# A nanobody against an Imm61 family immunity protein

The target was an Imm61 family immunity protein from Microbacteriaceae, or possibly one domain of it. Every structure and binding effect described here was predicted by computation, not measured.

Target: MNAAVTVREALSGLVEFAALGGWQWAEPHGAAFSFMTGDPDDVCTVEDSGYVIRKHERGMVSRPVIRAARLADIEKFLSFRYGNAVRRGRGLPALWLADAPDAELGAEQNGFSASGTPADTRVSWTEPSGRQEVVLTYRSAGEWARYARFSAQEIRDSFLNPAGSPIFIPLSR

Starting nanobody: EVQLVESGGGLVQAGGSLRLSCVASGITFGDYLHAWYRQPPGNERDWVATIHKDKLKYADSVKGRFTVSRDNAKNTLYLQMNSLEPEDTATYYCWDDRVDIWGQGTLVTVSS

Structure prediction before any mutation:
């Protein structure tokens, strides 16, 4: 689509944000990139139809935490994933999405539809560029439906905002 | 350490019944989402059934024959399998959404 840029350049905002949370960018052999704390680490590979993130922890490699065709969707996912680590580094309390009892297979939430199976939940939606999808677990799919309508920068900015706006709704006391 | 341990598999004649169990340790089932999957010999793992709170869902191939249930006092998930067919032959796995882990599986063989 556009002139070629490196993956690091395309993800530069995320790279800076993740570092605030102790997640350092690396390009290990055999992977597209990683974000590393030393244990755990997140490693991204390019497979058949897209990007796959797996967690490496205590010598174990997880199932895919996300599969996505587009790097932009990986950026949103990781921006959300590292948000509370960034908050901890700044002495801010963690933020959580309110429980979403409607994150069910077959349900539509905020323009996102979920299908497939709980372990491999396909979340799909429509953008001006066409139909898009990612594959996550059921719980992660419910979170995606709550935050992915925001830009990756808005996601990161929400975690940097003490109150969590615009993504997070403060709980009343 | 979180572990899921399936049991109750075995050899059964077509038309028979089996009840599978999945016992959790290191975490409590509660009202969270859990599922049964199965992997037929030489094939990929297929979704079978889901329980989440009071909602149950089943794959079309098992509807009306299989029932998923949970006993929180025993921290155990069940799969009751009735009217078994040779096509139900598979290793059955229990899955937990919160930690995205599988049990080691229990083999069910349905003979004709």
């Amino acid at each position: 689509m556009n002139a070629a840029v490196t993956v690091r350049e395309a993800l530069s905002g995320l790279v800076e944000f993740a570092a605030l949370g102790g997640w350092q960018w690396a390009e290990p052999h055999g992977a597209a990139f990683s974000f590393m704390t030393g244990d755990p680490d997140d490693v991204c590979t390019v497979e058949d139809s897209g990007y796959v993130i797996r967690k490496h922890e205590r010598g174990m490699v997880s199932r895919p935490v996300i599969r996505a065709a587009r790097l932009a969707d990986i950026e949103k996912f990781l921006s959300f994933r590292y948000g509370n680590a960034v908050r901890r580094g700044r002495g801010l309390p963690a933020l959580w999405l309110a429980d979403a009892p409607d994150a069910e297979l077959g349900a539509e939430q905020n323009g996102f539809s979920a299908s497939g199976t709980p372990a491999d939940t396909r979340v799909s939606w429509t953008e001006p560029s066409g139909r898009q999808e990612v594959v996550l677990t059921y719980r992660s799919a419910g979170e995606w439906a709550r935050y992915a309508r925001f830009s990756a920068q808005e996601i990161r900015d929400s975690f940097l905002n003490p109150a969590g706006s615009p993504i997070f709704i403060p709980l009343s006391r | 350490e979180v572990q899921l341990v399936e049991s109750g598999g075995g050899l059964v004649q077509a038309g028979g019944s089996l009840r599978l169990s999945c016992v959790a340790s290191g975490i409590t089932f509660g009202d969270y989402l859990h599922a049964w999957y199965r992997q037929p010999p030489g094939n990929e793992r297929d979704w079978v059934a889901t329980i989440h709170k009071d909602k149950l869902k089943y794959a079309d191939s098992v509807k009306g024959r299989f029932t998923v249930s949970r006993d929180n006092a025993k921290n155990t998930l069940y799969l009751q399998m009735n009217s078994l067919e040779p096509e139900d032959t598979a290793t059955y796995y229990c899955w937990d959404d919160r930690v995205d882990i599988w049990g080691q599986g229990t083999l069910v063989t349905v003979s004709s």

Numbering runs sequentially along each chain, without an antibody scheme. The target's site included a loop bearing Thr117, Pro118 and Ala119, the junction of Thr137 with helical Tyr138 and Arg139, and a largely looped stretch from Lys55 to Val65. The starting nanobody served as the first working design.

## 1. Position 97

The first mutant had glutamate in place of Asp97, a CDR3 residue that packed against the target's Tyr138 and Arg139 and hydrogen-bonded to their backbone. This was predicted to be severely damaging, and no reliable pose emerged. The longer acid may have fitted poorly in these surroundings.

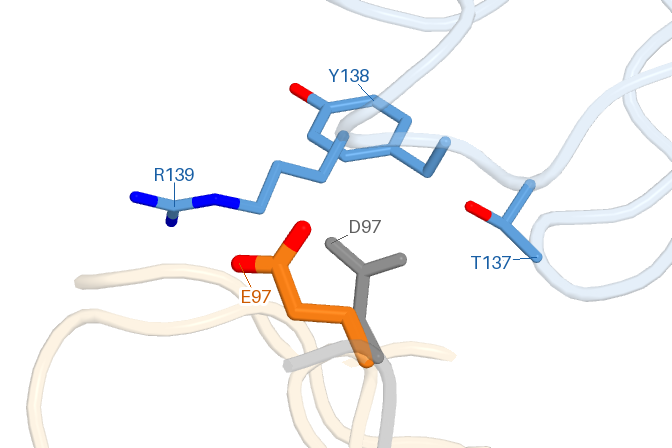
Glutamate in place of Asp97, overlaid on the earlier pose near target Tyr138 and Arg139, with the old side chain gray, the new orange and target residues blue. These views use one predicted model apiece and draw its polar contacts as dashes; the text goes by what most predictions agree on, which may be fewer bonds.

## 2. Positions 53, 97 and 100

This mutant combined proline in place of Lys53, glutamate in place of Asp97 and asparagine in place of Asp100. Lys53 in CDR2 grazed target Pro101, Asp97 held the Tyr138–Arg139 backbone, and Asp100 in CDR3 touched target Thr137 and salt-bridged to Arg63.

Predicted affinity was higher, and this became the working design. Pro53 made no lasting contact, Glu97 salt-bridged to target Arg139, and Asn100 hydrogen-bonded to Arg63 and the backbone of Arg63 and Pro64. An amide both donates and accepts hydrogen bonds, which may suit exposed backbone. Since glutamate alone had been damaging, its effect evidently depended on the accompanying mutations.

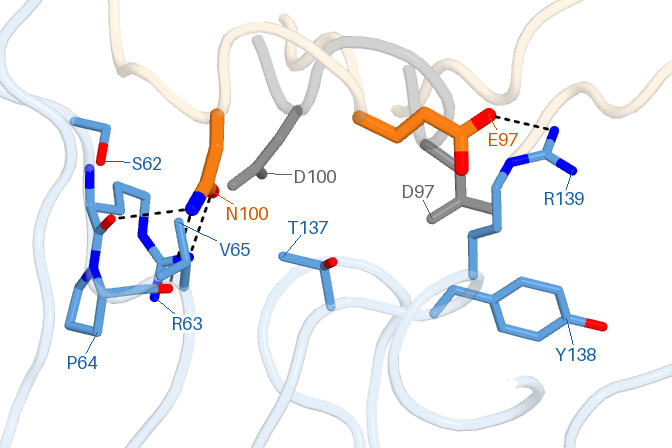
Asparagine in place of Asp100 and glutamate in place of Asp97, with target Arg63, Pro64 and Arg139.

## 3. Positions 27, 33 and 100

Next came valine in place of Ile27, arginine in place of Leu33 and threonine in place of Asn100. In CDR1, Ile27 had no steady contact, while Leu33 lay against target Pro118 and Tyr138. Asn100 gripped the Arg63 loop.

The mutant ranked far lower, without a dependable pose. Placing charge against two rings or losing the amide could each have contributed.

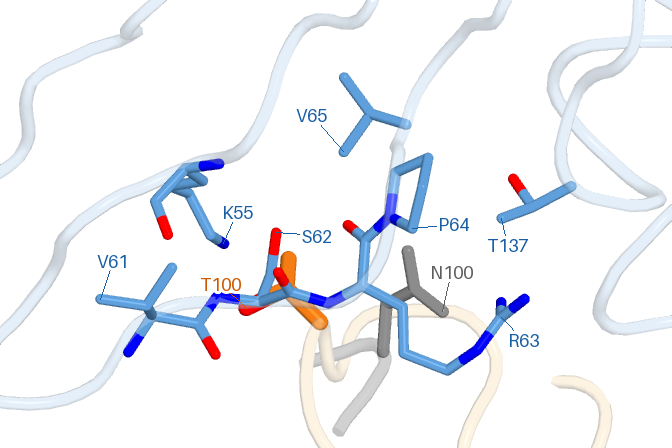
Threonine in place of Asn100, overlaid on the earlier pose near target Arg63 and Pro64.

## 4. Positions 26, 100 and 101

The mutations were serine in place of Gly26, serine in place of Asn100 and aspartate in place of Ile101. Gly26 in CDR1 lacked steady contacts, Asn100 bonded to target Arg63 and Pro64, and Ile101 in CDR3 rested on target Met60.

A much weaker binder was expected, and its pose was uncertain. Serine may have been too short to replace the amide, and aspartate is a poor partner for methionine.

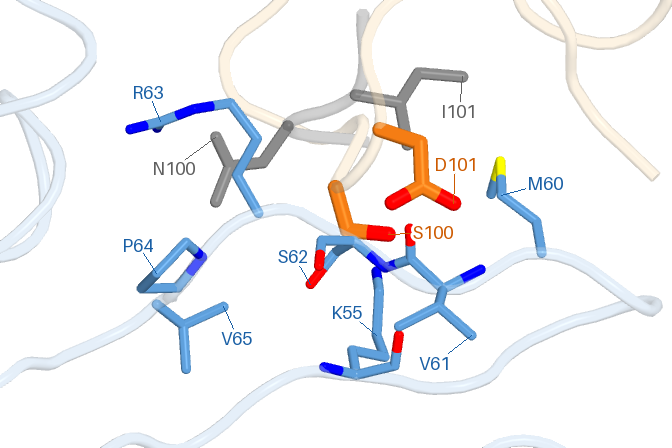
Serine in place of Asn100 and aspartate in place of Ile101, overlaid on the earlier pose near target Met60 and Arg63.

## 5. Positions 33, 50 and 57

This mutant carried phenylalanine in place of Leu33, serine in place of Thr50 and asparagine in place of the binder's Lys57. Leu33 touched target Pro118 and Tyr138. In CDR2, Thr50 touched Pro118 and Lys57 salt-bridged to target Glu104.

It ranked lower. Phe33 kept leucine's partners, but Ser50 scarcely reached Pro118, Asn57 lost its contact, and Glu97 exchanged its salt bridge for a backbone hydrogen bond. Reduced packing and charge pairing may have added up.

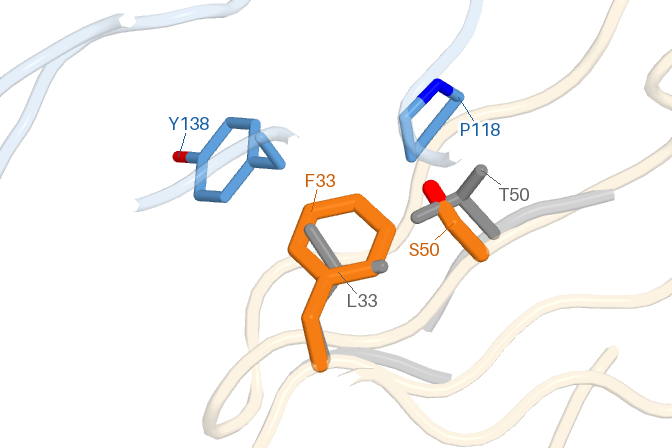
Phenylalanine in place of Leu33 and serine in place of Thr50, with target Pro118 and Tyr138.

## 6. Positions 28, 32 and 52

Here the binder had aspartate in place of Thr28, tryptophan in place of Tyr32 and asparagine in place of His52. In CDR1, Thr28 had no steady partner and Tyr32 brushed target Arg139. His52 in CDR2 only grazed target Tyr138.

The combination was predicted to be advantageous and became the working design. Trp32 packed against Arg139, Asn52 lightly touched target Asp102 and Tyr138, and Asp28 stayed free. Thr50 loosened from Pro118, and Glu97 traded its salt bridge for a hydrogen bond to Arg139's backbone. A broad indole suits arginine and plausibly helped, though it was not tested alone.

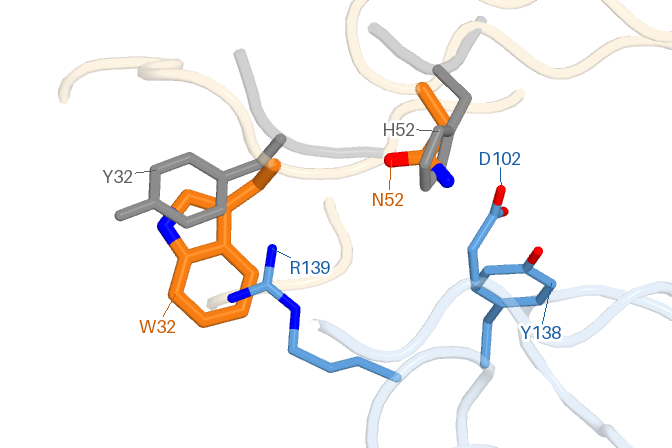
Tryptophan in place of Tyr32 and asparagine in place of His52, with target Asp102, Tyr138 and Arg139.

## 7. Position 97

The sole mutation was glutamine in place of Glu97, which packed against target Arg139 and hydrogen-bonded to its backbone. Predicted affinity was far lower, with no trustworthy pose. The side chains are nearly identical in size, suggesting that the charged carboxylate mattered even without a salt bridge.

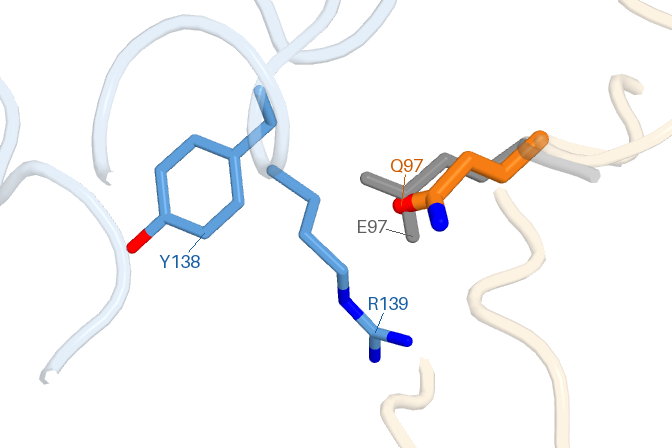
Glutamine in place of Glu97, with target Tyr138 and Arg139.

## 8. Positions 52, 97 and 100

Three starting residues returned: histidine in place of Asn52, aspartate in place of Glu97 and aspartate in place of Asn100. Asn52 skimmed target Asp102 and Tyr138, Glu97 engaged Arg139, and Asn100 held Arg63 and Pro64.

The reversion was predicted to be highly damaging and gave no credible pose. Residues that had served the starting design apparently did not suit this altered background.

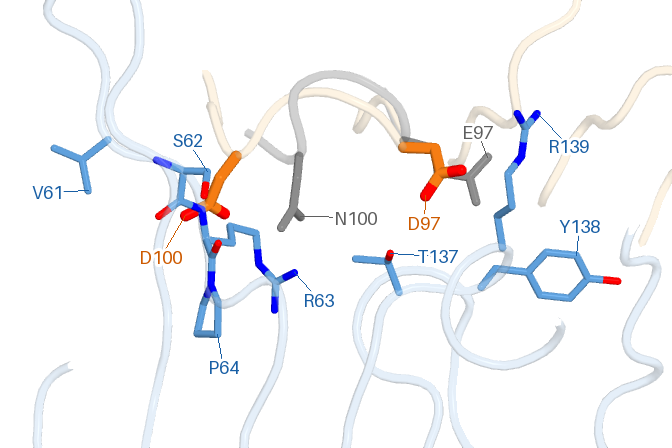
Aspartates in place of Asn100 and Glu97, overlaid on the earlier pose near target Arg63 and Arg139.

## 9. Positions 32, 98 and 100

This mutant had tyrosine in place of Trp32, leucine in place of Arg98 and aspartate in place of Asn100. Trp32 lay against target Arg139, and Asn100 against Arg63. Arg98 in CDR3 hydrogen-bonded through its backbone to target Lys55, close to the like-charged Arg58.

It ranked much lower and had no settled pose. Any relief of repulsion was perhaps outweighed by the smaller ring or the missing amide.

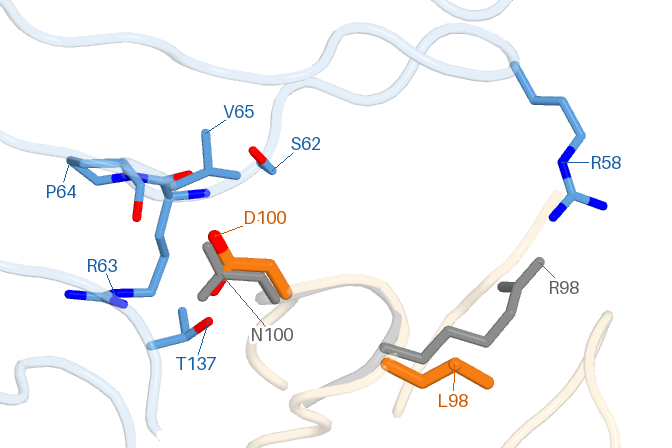
Aspartate in place of Asn100 and leucine in place of Arg98, overlaid on the earlier pose near target Arg58 and Arg63.

## 10. Positions 32, 50 and 98

The binder received arginine in place of Trp32, serine in place of Thr50 and phenylalanine in place of Arg98. The old residues respectively packed against target Arg139, grazed Pro118 and made a backbone hydrogen bond to target Lys55.

A far weaker binder was predicted. Each new residue only brushed the same partner, and Glu97 lost its hydrogen bond. Facing Arg139 with another positive charge may have unsettled that part of the interface.

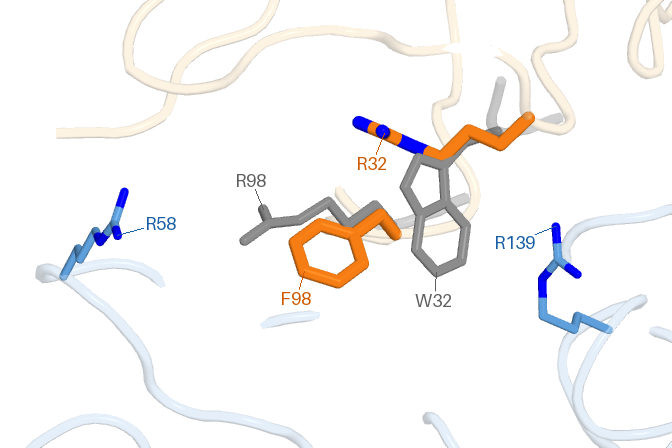
Phenylalanine in place of Arg98 and arginine in place of Trp32, with target Arg58 and Arg139.

## 11. Positions 33, 100 and 101

This mutant joined phenylalanine in place of Leu33, aspartate in place of Asn100 and phenylalanine in place of Ile101. Leu33 touched target Pro118 and Tyr138, Asn100 bonded to Arg63 and Pro64, and Ile101 touched Met60.

Predicted affinity fell steeply. Phe33 retained leucine's contacts, and Phe101 spread across the target from Lys55 to Ser62. Asp100 salt-bridged to target Lys55 but, of asparagine's hydrogen bonds, kept only the backbone pairing with Arg63. The binder's Trp47 left Pro118, and its Lys57 left Glu104. The new contacts seemingly could not repay these losses.

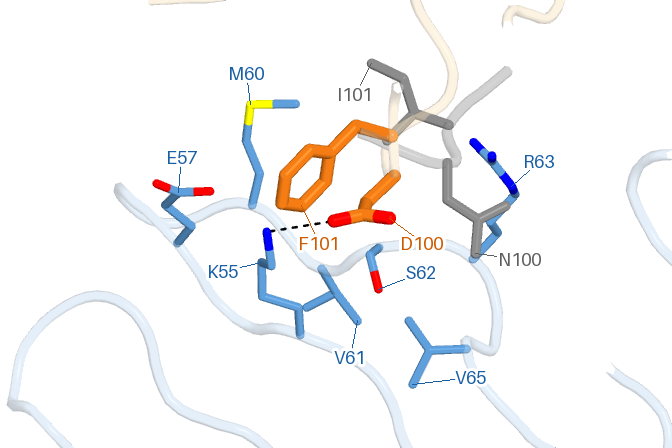
Aspartate in place of Asn100 and phenylalanine in place of Ile101, with target Lys55, Met60 and Arg63.

## 12. Position 55

The single change was leucine in place of the binder's Lys55, a CDR2 residue salt-bridged to target Glu104. It was predicted to be tolerated, with little change, and was not retained. Leu55 packed against target Tyr138, and Thr50 regained Pro118. Nonpolar contact may have offset the lost ion pair.

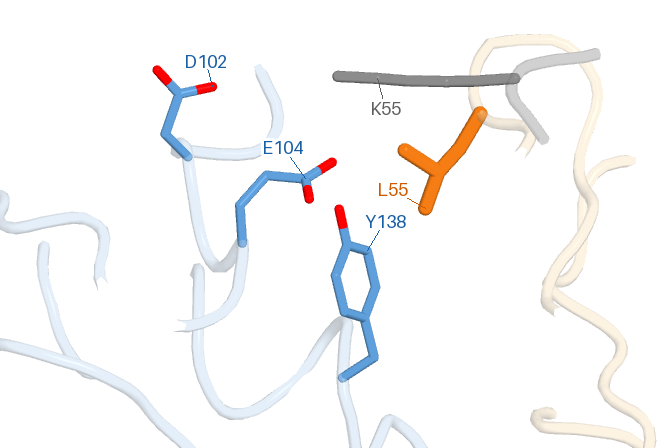
Leucine in place of the binder's Lys55, with target Glu104 and Tyr138.

## 13. Positions 31, 50 and 52

The mutations were glutamate in place of Asp31 in CDR1, aspartate in place of Thr50 and arginine in place of Asn52. The old residues lightly touched target Arg139, Pro118, and Asp102 with Tyr138, respectively.

The mutant ranked about level, so the working design stood. Glu31 still skimmed Arg139, Asp50 packed against Pro118, and Arg52 lay on Tyr138 and salt-bridged to target Asp102. The cost of stripping water from charged groups may have cancelled these gains.

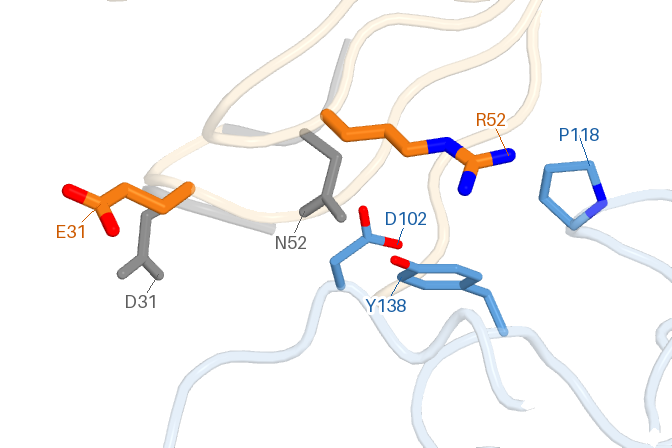
Arginine in place of Asn52 and glutamate in place of Asp31, with target Asp102 and Tyr138.

## 14. Positions 31, 98 and 101

Next were threonine in place of Asp31, serine in place of Arg98 and tyrosine in place of Ile101. Asp31 grazed target Arg139, Arg98's backbone bonded to target Lys55, and Ile101 met Met60.

This was expected to be a weaker binder. Thr31 and Ser98 preserved those contacts, and Tyr101 covered target Met60, Val61 and Ser62, although the binder's Val2 lost Met60. The contacts did not readily explain the decline.

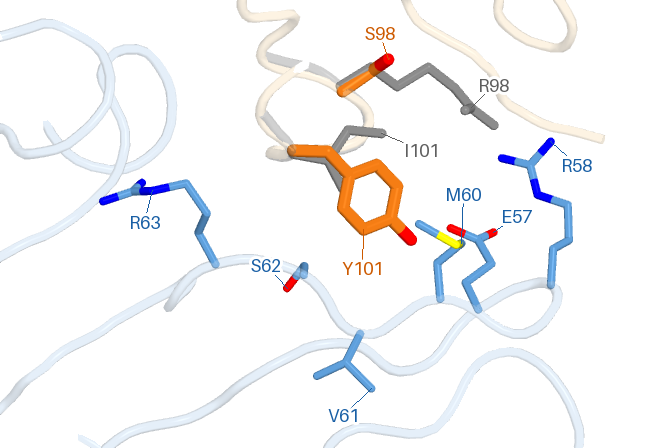
Tyrosine in place of Ile101 and serine in place of Arg98, with target Arg58, Met60, Val61 and Ser62.

## 15. Positions 26, 32 and 100

This mutant bore tyrosine in place of Gly26, aspartate in place of Trp32 and isoleucine in place of Asn100. Gly26 brushed target Arg58, Trp32 packed against Arg139, and Asn100 bonded to Arg63 and Pro64.

The set was predicted to be very damaging, leaving the pose unresolved. Losing both the aromatic surface and the hydrogen-bonding amide was a plausible cause.

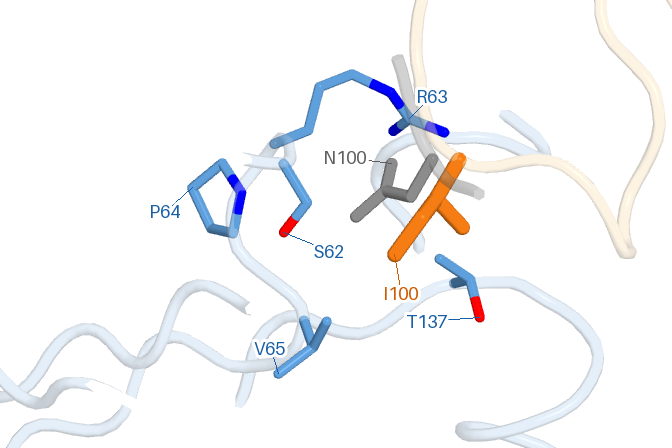
Isoleucine in place of Asn100, overlaid on the earlier pose near target Arg63 and Pro64.

## 16. Position 26

The only mutation was threonine in place of Gly26, which grazed target Arg58. Predicted affinity was higher, and the mutant became the working design. Thr26 had no steady contact, while the binder's Val2 and Ile101 left target Met60 and its Lys57 left Glu104. Contacts did not account for the gain, though replacing flexible glycine may have steadied CDR1.

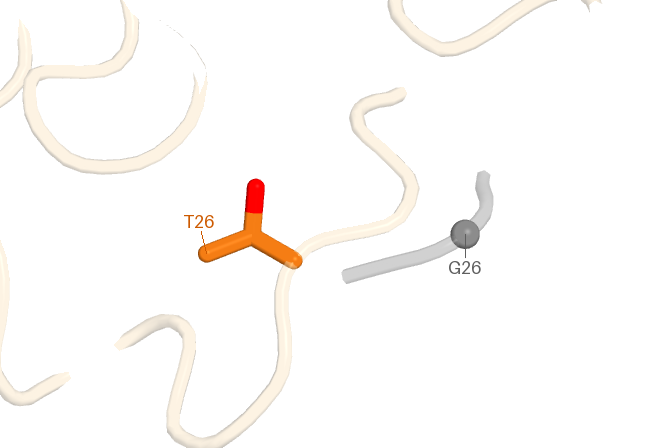
Threonine in place of Gly26, with the old binder overlaid on the new pose and no target residue near enough to draw.

## 17. Position 97

This mutant had threonine in place of Glu97, which packed against target Arg139 and bonded to its backbone. It ranked far lower and lacked a convincing pose. As with glutamine, loss of the carboxylate was a likely reason.

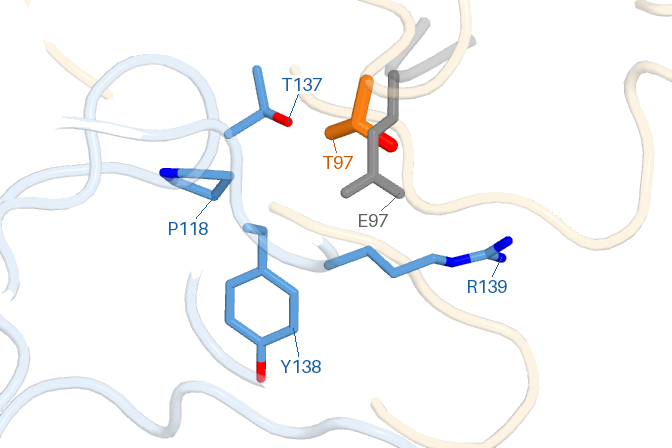
Threonine in place of Glu97, overlaid on the earlier pose near target Tyr138 and Arg139.

## What the target favored

The best design was mutant 16, which ranked far above the start and had a confidently predicted interface. It carried the new residues Thr26, Asp28, Trp32, Asn52, Pro53, Glu97 and Asn100.

Final nanobody: EVQLVESGGGLVQAGGSLRLSCVASTIDFGDWLHAWYRQPPGNERDWVATINPDKLKYADSVKGRFTVSRDNAKNTLYLQMNSLEPEDTATYYCWDERVNIWGQGTLVTVSS

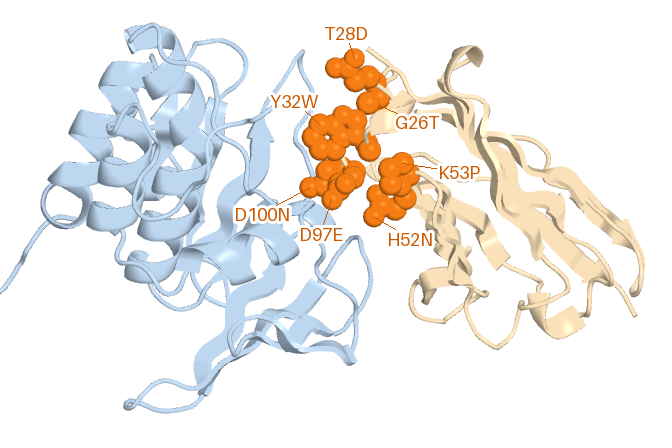
The final complex, with the target pale blue, the binder pale orange and side chains differing from the start as orange spheres.

The predictions favored a nonpolar, largely aromatic surface against the target's Thr117–Ala119 loop. The binder's Leu33, Tyr37, Trp47, Trp95 and Trp102 supplied it, with Tyr37 adding hydrogen bonds. Of these, only Leu33 was varied.

At target Arg139, they favored the broad ring of Trp32 and an acid at binder position 97, with glutamate preferred only alongside other mutations. At target Arg63 and Pro64, they favored the amide of Asn100. Every mutant replacing Trp32 or Asn100 ranked far lower, although each carried other changes too. Binder Arg98, finally salt-bridged to target Glu57, also appeared worth keeping, and threonine was preferred to glycine at binder position 26.

The clearest change to avoid was a neutral residue at binder position 97. Combinations placing arginine at 32 or 33, or larger aromatics at 33 or 101, also fared poorly. Salt bridges to target Glu104 appeared dispensable, and adding one to Asp102 brought no net predicted gain.